# Mutating an antibody Fv against a DUF1413 domain-containing protein

The target is a DUF1413 domain-containing protein from a Hyphomicrobiales bacterium.

Target sequence: MDQNETEKLRKAIAQRPEGQFHLSDLYGEEWDQICIGDKVKLGNAFQKAVASNEFENVEDTGEKHDGGRVYVKGGQD

Starting Fv, numbered sequentially along each chain: VH: QVQLQQPGAELVKPGASVKLSCKASGYTITLYPMNWVKQRPGQGLEWIGNINTDSGSTHYNEKFKNKATLTVDTSSSTAYMQLSSLTSDDSAVYYCANSSLSREYWGQGTLVTVSA VL: DIVMTQAAPSVPVTPGESVSISCRSSKSLVDDDGNTELYWFLQRPGQSPQLLIYRASNRASGVPDRFSGSGSGTAFTLRISRVEAEDVGVYYCLQSVEFPKTFGAGTKLELK

Predicted structure:
Amino acid sequence: MDQNETEKLRKAIAQRPEGQFHLSDLYGEEWDQICIGDKVKLGNAFQKAVASNEFENVEDTGEKHDGGRVYVKGGQD
Amino acid sequence: QVQLQQPGAELVKPGASVKLSCKASGYTITLYPMNWVKQRPGQGLEWIGNINTDSGSTHYNEKFKNKATLTVDTSSSTAYMQLSSLTSDDSAVYYCANSSLSREYWGQGTLVTVSA
Amino acid sequence: DIVMTQAAPSVPVTPGESVSISCRSSKSLVDDDGNTELYWFLQRPGQSPQLLIYRASNRASGVPDRFSGSGSGTAFTLRISRVEAEDVGVYYCLQSVEFPKTFGAGTKLELK
């Protein structure tokens, strides 16, 4: 992901309550305008960015639920 | 610390139902999906299903979809699994576990014994 | 359903030695994200399962570095170097690439 996309996603995450989310939640209505191939690329890029600690207080749960990978905002011990 | 508390044992009669509890403490229950796992005495592990503890949405192993019902009560920080129409095949230990990629916390398990 | 096969039901070991435990899947465990969704658990006698390895090769929090995982596709290995008495128990592999999640039958690690 480029830095502009990363900053867009950081803002979206900052506005979310603590709890579970999917990448699609960060795009809102824009998600429905993205083709399936680009959704897959965004999903892979986001997962790698989370693994690289590019997003504060975001955790990959390792679970898929409701048709997508589940992430957590604010799930610190 | 994070804990998942389950009752140690339940003794139930064939044909009855039982509702197993899994109380979360040390974290907010809605942060992580909850999985349920069955283990018959001396045997291996079987995944029953999971629940998104925020939305209440569930996935079931087809083997258990007419046996188990997963719910969550966020106000009491408790996940539940109801087992219906109990038979001797349902006698097992049942675990709850919250899921995080690098960390998992498991309850101690509830031994369900189905006996006439 | 994906079948997970742990061919050895038990593996004897002498403390201080190294041991490997194998797991095979009936189907590739690489999902759409490029992740290998293979997990290793230890269940010590009388205890709940404990996560050791996530995504084939990553140690879970608090797991000693004498545990390591390797493999790809359909063939996986858990290696335990310098086995200690506390490592006795049953080791399970789990796939979560597709529902239902499925476990292997387990491999019991026993002291000689």

All structures and binding outcomes here are computed predictions, not measurements.

## Step 1: heavy-chain N52R and light-chain D33Q

With these two mutations, predicted affinity is neither gained nor lost. In CDR-H2, Asn52 hydrogen-bonds to target Gln20 and Asp66, whereas the longer arginine bonds to target His22 and the Gln20 backbone. In CDR-L1, Gln33 gives up a salt bridge to target Arg69 and rests against Gly43 and Asn44. Gains and losses may cancel, and the starting design remains the baseline.

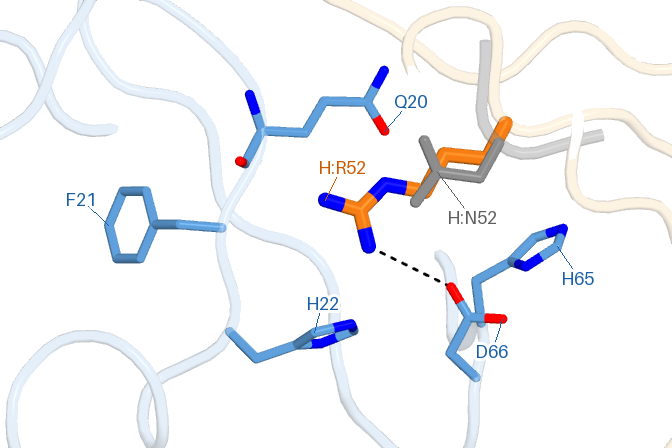
Heavy-chain N52R, with the old side chain gray, the new one orange, and target residues including Gln20, His22 and Asp66 blue. Throughout, dashed lines are the polar contacts of just the one model drawn; the discussion ignores those that don't recur across predictions.

## Step 2: heavy-chain L101Q

Once L101Q is introduced, binding is expected to fall far below the baseline. Leu101 in CDR-H3 lies against target Asp60 and Gly62, and its backbone bonds to that of Thr61. The glutamine variant cannot be placed reliably on the target, which suggests that this spot needs a nonpolar side chain. Leucine stays.

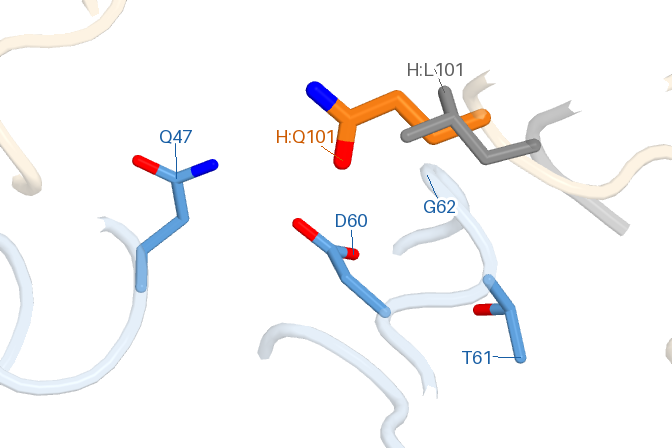
Heavy-chain L101Q with target Asp60, Thr61 and Gly62.

## Step 3: heavy-chain S100N

S100N is a predicted regression from the baseline. Ser100 in CDR-H3 only grazes the target, while asparagine hydrogen-bonds to target Glu59. However, Glu59 loses its packing with heavy-chain Tyr32 and its salt bridge with heavy-chain Arg103. In this setting the new bond seems to cost more than it returns, so serine stays.

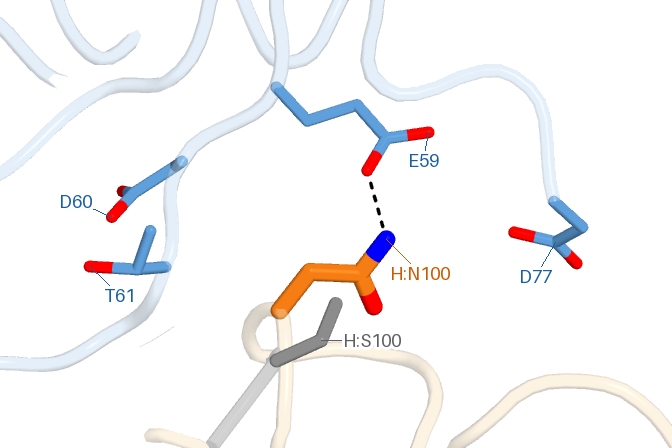
Heavy-chain S100N with target Glu59, Asp60 and Thr61.

## Step 4: heavy-chain L31P

Modelled binding after L31P remains comparable. Proline keeps this CDR-H1 position's contact with target Val72, adds Gly19, and bonds to Gln20 through its backbone. Heavy-chain Thr30 loses its own bond to Gln20, so that interaction has apparently just moved along the loop. The baseline is unchanged.

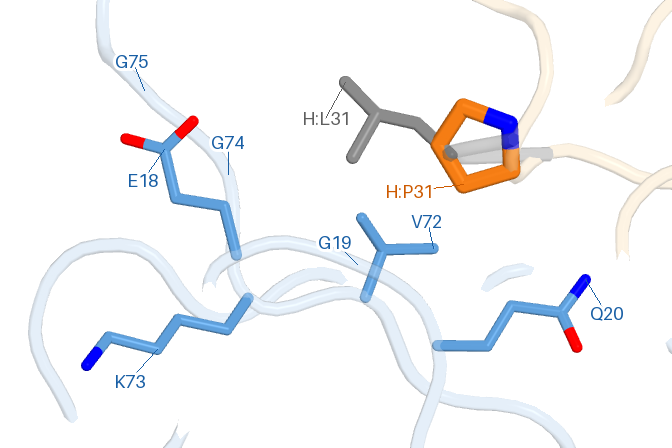
Heavy-chain L31P with target Gly19, Gln20 and Val72.

## Step 5: heavy-chain L101I

Set against the baseline, L101I is predicted to bind better. Isoleucine still covers target Asp60 and Gly62, but its backbone hydrogen bond goes to Asp60 instead of Thr61. Equally nonpolar but branched nearer the backbone, it may seat CDR-H3 more favorably, despite a lost bond between heavy-chain Asn50 and target His65. L101I joins the baseline.

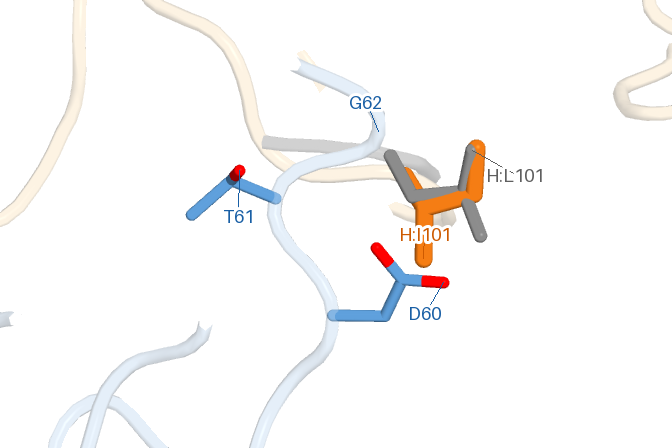
Heavy-chain L101I with target Asp60, Thr61 and Gly62.

## Step 6: heavy-chain H59R and S100A

Modelling this pair suggests much poorer binding. In CDR-H2, His59 packs against target His65, which arginine hardly reaches, and heavy-chain Ser57 also loses its bond to His65, although Asn50 regains one. Ala100 touches target Glu59 but lacks the hydroxyl that bonds to it in the baseline. Either mutation could be responsible, and neither is kept.

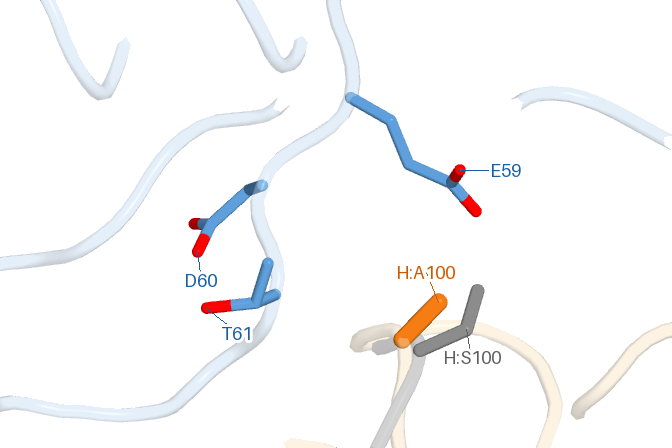
Heavy-chain S100A with target Glu59, Asp60 and Thr61.

## Step 7: heavy-chain P33I

As a result of P33I, predicted affinity rises. Pro33 in CDR-H1 contacts target Thr61, Glu63 and His65; isoleucine keeps the last two, and heavy-chain Tyr32 takes over Thr61. Heavy-chain Asn50 switches its hydrogen bond from Glu63 to His65, and His59 gains one to His65. The branched hydrocarbon may help position its polar neighbors. P33I is carried forward.

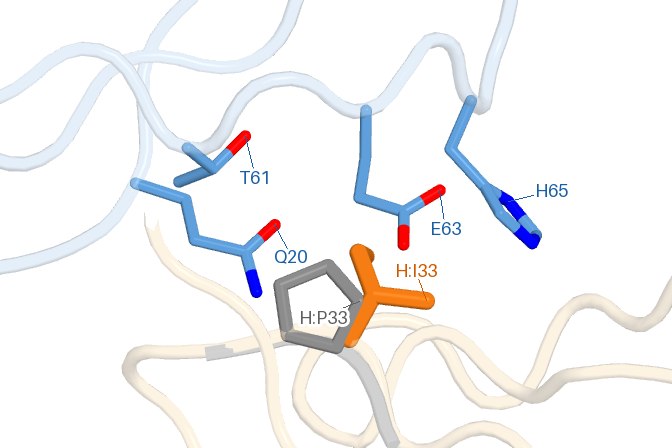
Heavy-chain P33I with target Thr61, Glu63 and His65.

## Step 8: heavy-chain S57A and R103L

With this pair in place, binding is expected to decrease. Alanine cannot make the hydrogen bonds from Ser57 in CDR-H2 to target His65 and Asp66, and leucine removes the salt bridge from Arg103 in CDR-H3 to target Glu59. Heavy-chain Ile101 also loses its hold on target Asp60 and Gly62. These losses cannot be weighed separately, and both mutations are dropped.

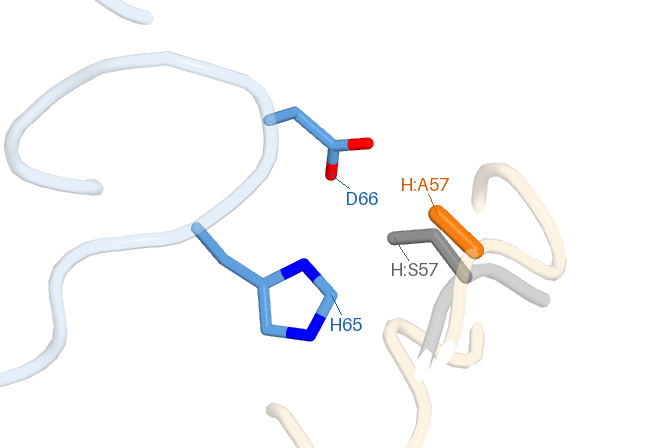
Heavy-chain S57A with target His65 and Asp66.

## Step 9: heavy-chain I33F and light-chain D32N

This combination is a large predicted regression. Phe33 keeps target Glu63 and His65 and reaches Val70, while Asn32 in CDR-L1, previously almost out of contact, bonds to target Lys64. Yet heavy-chain Asn50 and Asn52 lose contacts with His65, and Tyr32 leaves Thr61. The ring may crowd its neighbors, though the light-chain mutation could also contribute. The baseline stands.

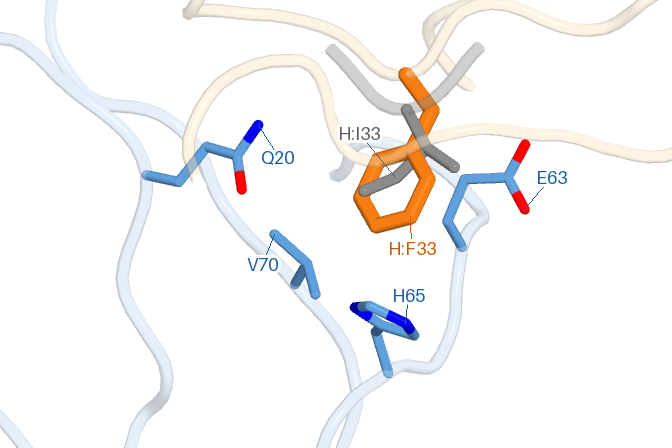
Heavy-chain I33F with target Glu63, His65 and Val70.

## Step 10: heavy-chain I33Q and I51H

Computed binding after these mutations deteriorates sharply. Gln33 keeps isoleucine's packing partners and adds a hydrogen bond to target His65, while position 51 in CDR-H2 goes from marginal contact to none. Heavy-chain Tyr32 loses target Thr61, and Ser57 loses Asp66. Burying a polar amide may be costly, or His51 may disturb its loop. Neither is retained.

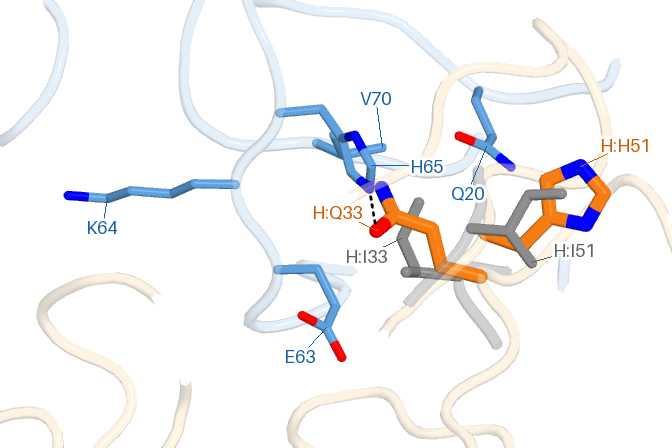
Heavy-chain I33Q and I51H with target Glu63, His65 and Val70.

## Step 11: light-chain D31E

Compared with the baseline, D31E is predicted to bind equivalently. Both acids form salt bridges from CDR-L1 to target Lys64 and Arg69, whose flexible side chains probably accommodate the extra length. Aspartate stays.

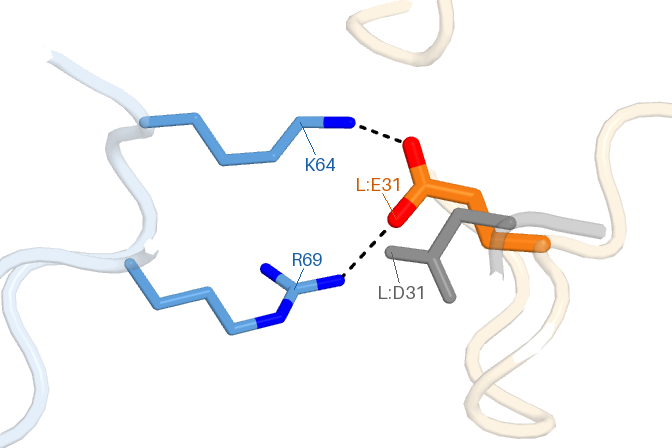
Light-chain D31E with target Lys64 and Arg69.

## Step 12: light-chain Y39S

Modelling Y39S suggests unchanged binding. Tyr39 in CDR-L1 only brushes target Gly62, and serine makes no lasting contact. The ring appears to contribute little at the interface, and the baseline is unchanged.

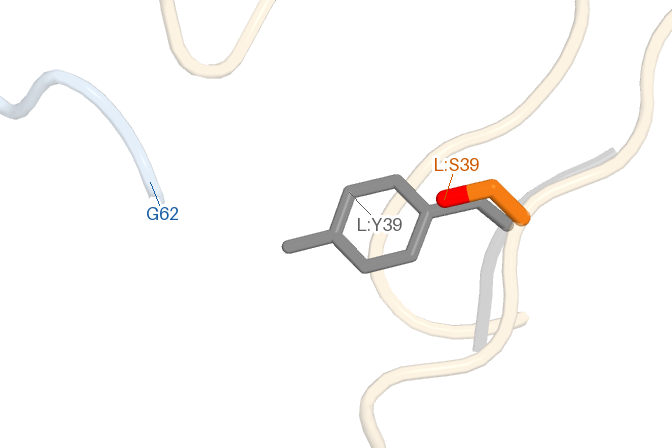
Light-chain Y39S with target Gly62.

## Step 13: heavy-chain T30D

As a result of T30D, predicted affinity drops. This CDR-H1 position bonds to target Gln20 through its backbone before and after, and heavy-chain Leu31 adds a similar bond. The contacts do not explain the decline. Threonine stays.

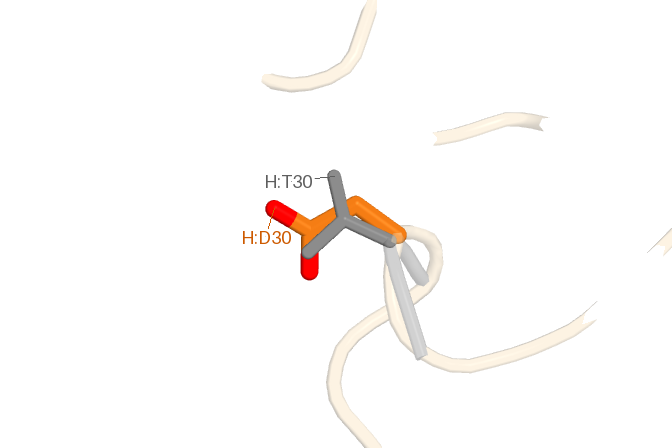
Heavy-chain T30D, with no target residue close enough to draw.

## Step 14: heavy-chain S99G and S100N

Once both mutations are made, binding is expected to increase. In CDR-H3, Gly99 gives up serine's hydrogen bond to target Glu63, and Asn100 packs against target Glu59 where serine bonded to it, so the contacts offer no obvious explanation. S100N alone was unfavorable on the starting design. Glycine's flexibility may now accommodate it, but positions 33 and 101 have also changed since then. The pair enters the baseline.

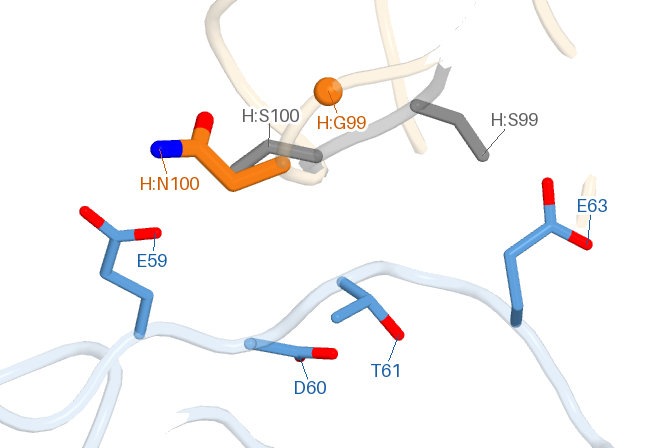
Heavy-chain S99G and S100N with target Glu59, Thr61 and Glu63.

## Step 15: heavy-chain T30L and I33N

This pair is a steep predicted regression. Leu30 preserves the backbone bond to target Gln20, but Asn33 contacts only target Glu63 and loses His65. Losing nonpolar cover on His65 is a plausible cause, though Leu30 cannot be excluded. Both mutations are discarded.

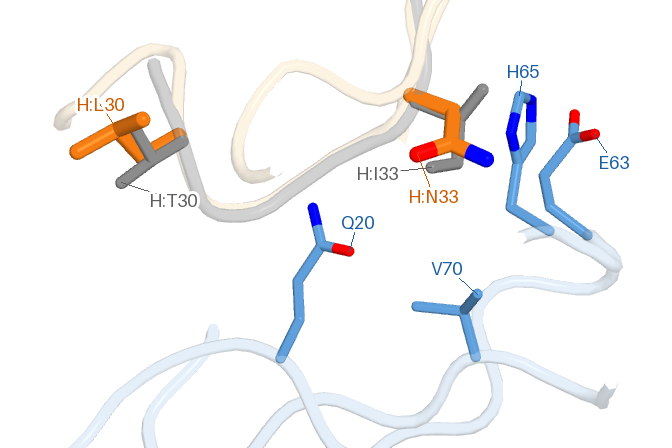
Heavy-chain T30L and I33N with target Gln20, Glu63 and His65.

## Step 16: light-chain D33N

Predicted binding after D33N remains comparable. Asp33 has a salt bridge to target Arg69 and a backbone bond to Asn44, and asparagine keeps only faint contacts. As in step 1, the charge seems dispensable, perhaps because light-chain Asp31 and Glu37 also pair with Arg69. The baseline stands.

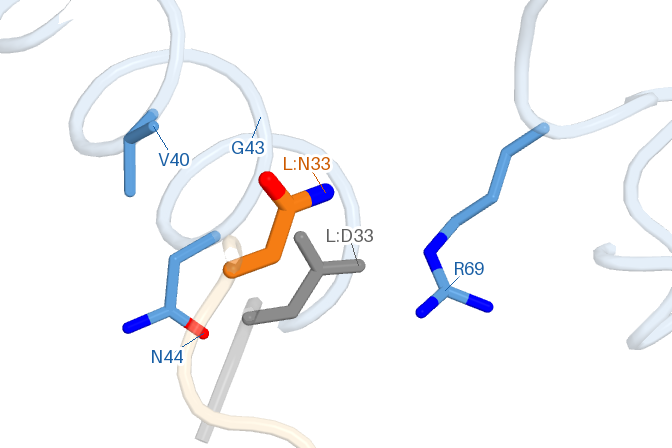
Light-chain D33N with target Asn44 and Arg69.

## Step 17: heavy-chain T30R

Against the baseline, T30R is predicted to bind about equally. The backbone bond to target Gln20 persists and heavy-chain Leu31 adds another, just as with T30D. The differing outcomes might reflect charge, but no side-chain contact shows this. Threonine is kept.

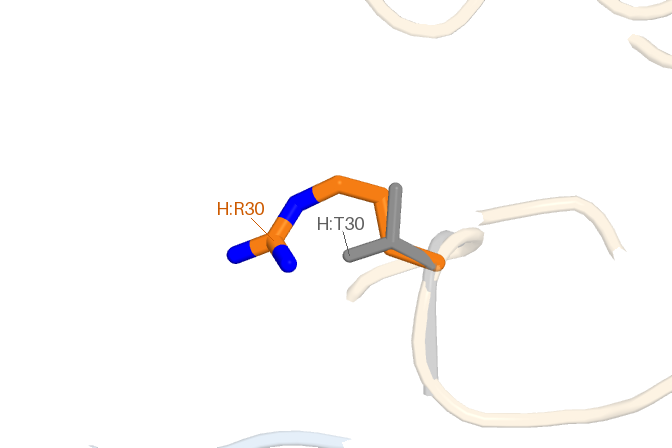
Heavy-chain T30R, with no target residue near enough to show.

## Step 18: heavy-chain T58V

Modelling T58V suggests no change in binding. Threonine and the similarly shaped valine both just skim target His65 from CDR-H2. A new salt bridge between heavy-chain Arg103 and target Asp77 brings no evident benefit, and the mutation is not kept.

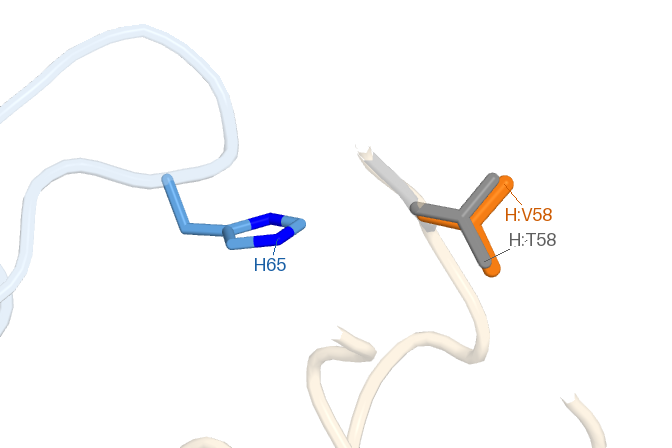
Heavy-chain T58V with target His65.

## The resulting design

The best design is the baseline from step 14, carrying heavy-chain P33I, S99G, S100N and L101I. It is predicted to bind far better than the starting Fv, with a confidently modelled interface.

Final sequence: VH: QVQLQQPGAELVKPGASVKLSCKASGYTITLYIMNWVKQRPGQGLEWIGNINTDSGSTHYNEKFKNKATLTVDTSSSTAYMQLSSLTSDDSAVYYCANGNISREYWGQGTLVTVSA VL: DIVMTQAAPSVPVTPGESVSISCRSSKSLVDDDGNTELYWFLQRPGQSPQLLIYRASNRASGVPDRFSGSGSGTAFTLRISRVEAEDVGVYYCLQSVEFPKTFGAGTKLELK

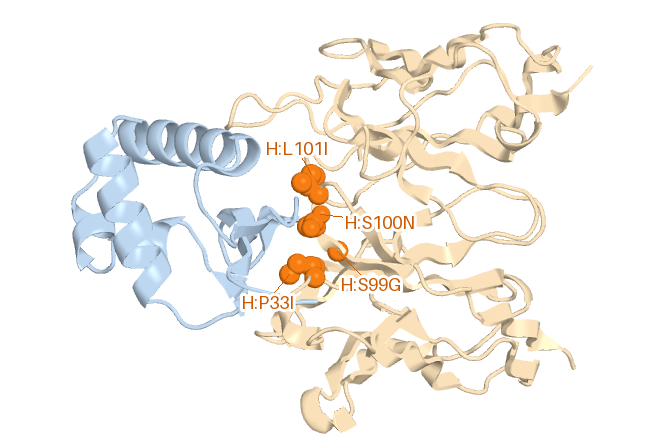
The final complex, with the target pale blue, the Fv pale orange and the mutated side chains as orange spheres.

## What this target wants from a binder

The predictions favor branched, nonpolar side chains at two heavy-chain positions: Ile101 over target Asp60 and Gly62, and Ile33 against target Glu63 and His65. Nearby, they favor Gly99 together with Asn100, which rests on target Glu59.

Polar residues surround this packing. Heavy-chain Asn50, Asn52, Ser55, Ser57 and His59 form a hydrogen-bond network with target Gln20, His65 and Asp66, while Tyr32 and Asn35 bond to target Glu59 and Glu63. The light chain supplies complementary charge: Asp31, Asp33 and Glu37 face target Arg69, Asp31 also reaches Lys64, and Arg55 and Lys101 pair with target Asp60 and Glu63. Either acid serves at light-chain position 31, and position 33 can be neutral.

The models argue against heavy-chain Gln101, Asp30, and Asn100 alone in the starting design. They also caution against aromatic or polar residues at heavy-chain position 33 and against replacing Ser57, His59 or Arg103, although that evidence comes only from paired mutations. Throughout, the predictions favor judging a new contact together with what it displaces, since an added hydrogen bond often brings no gain.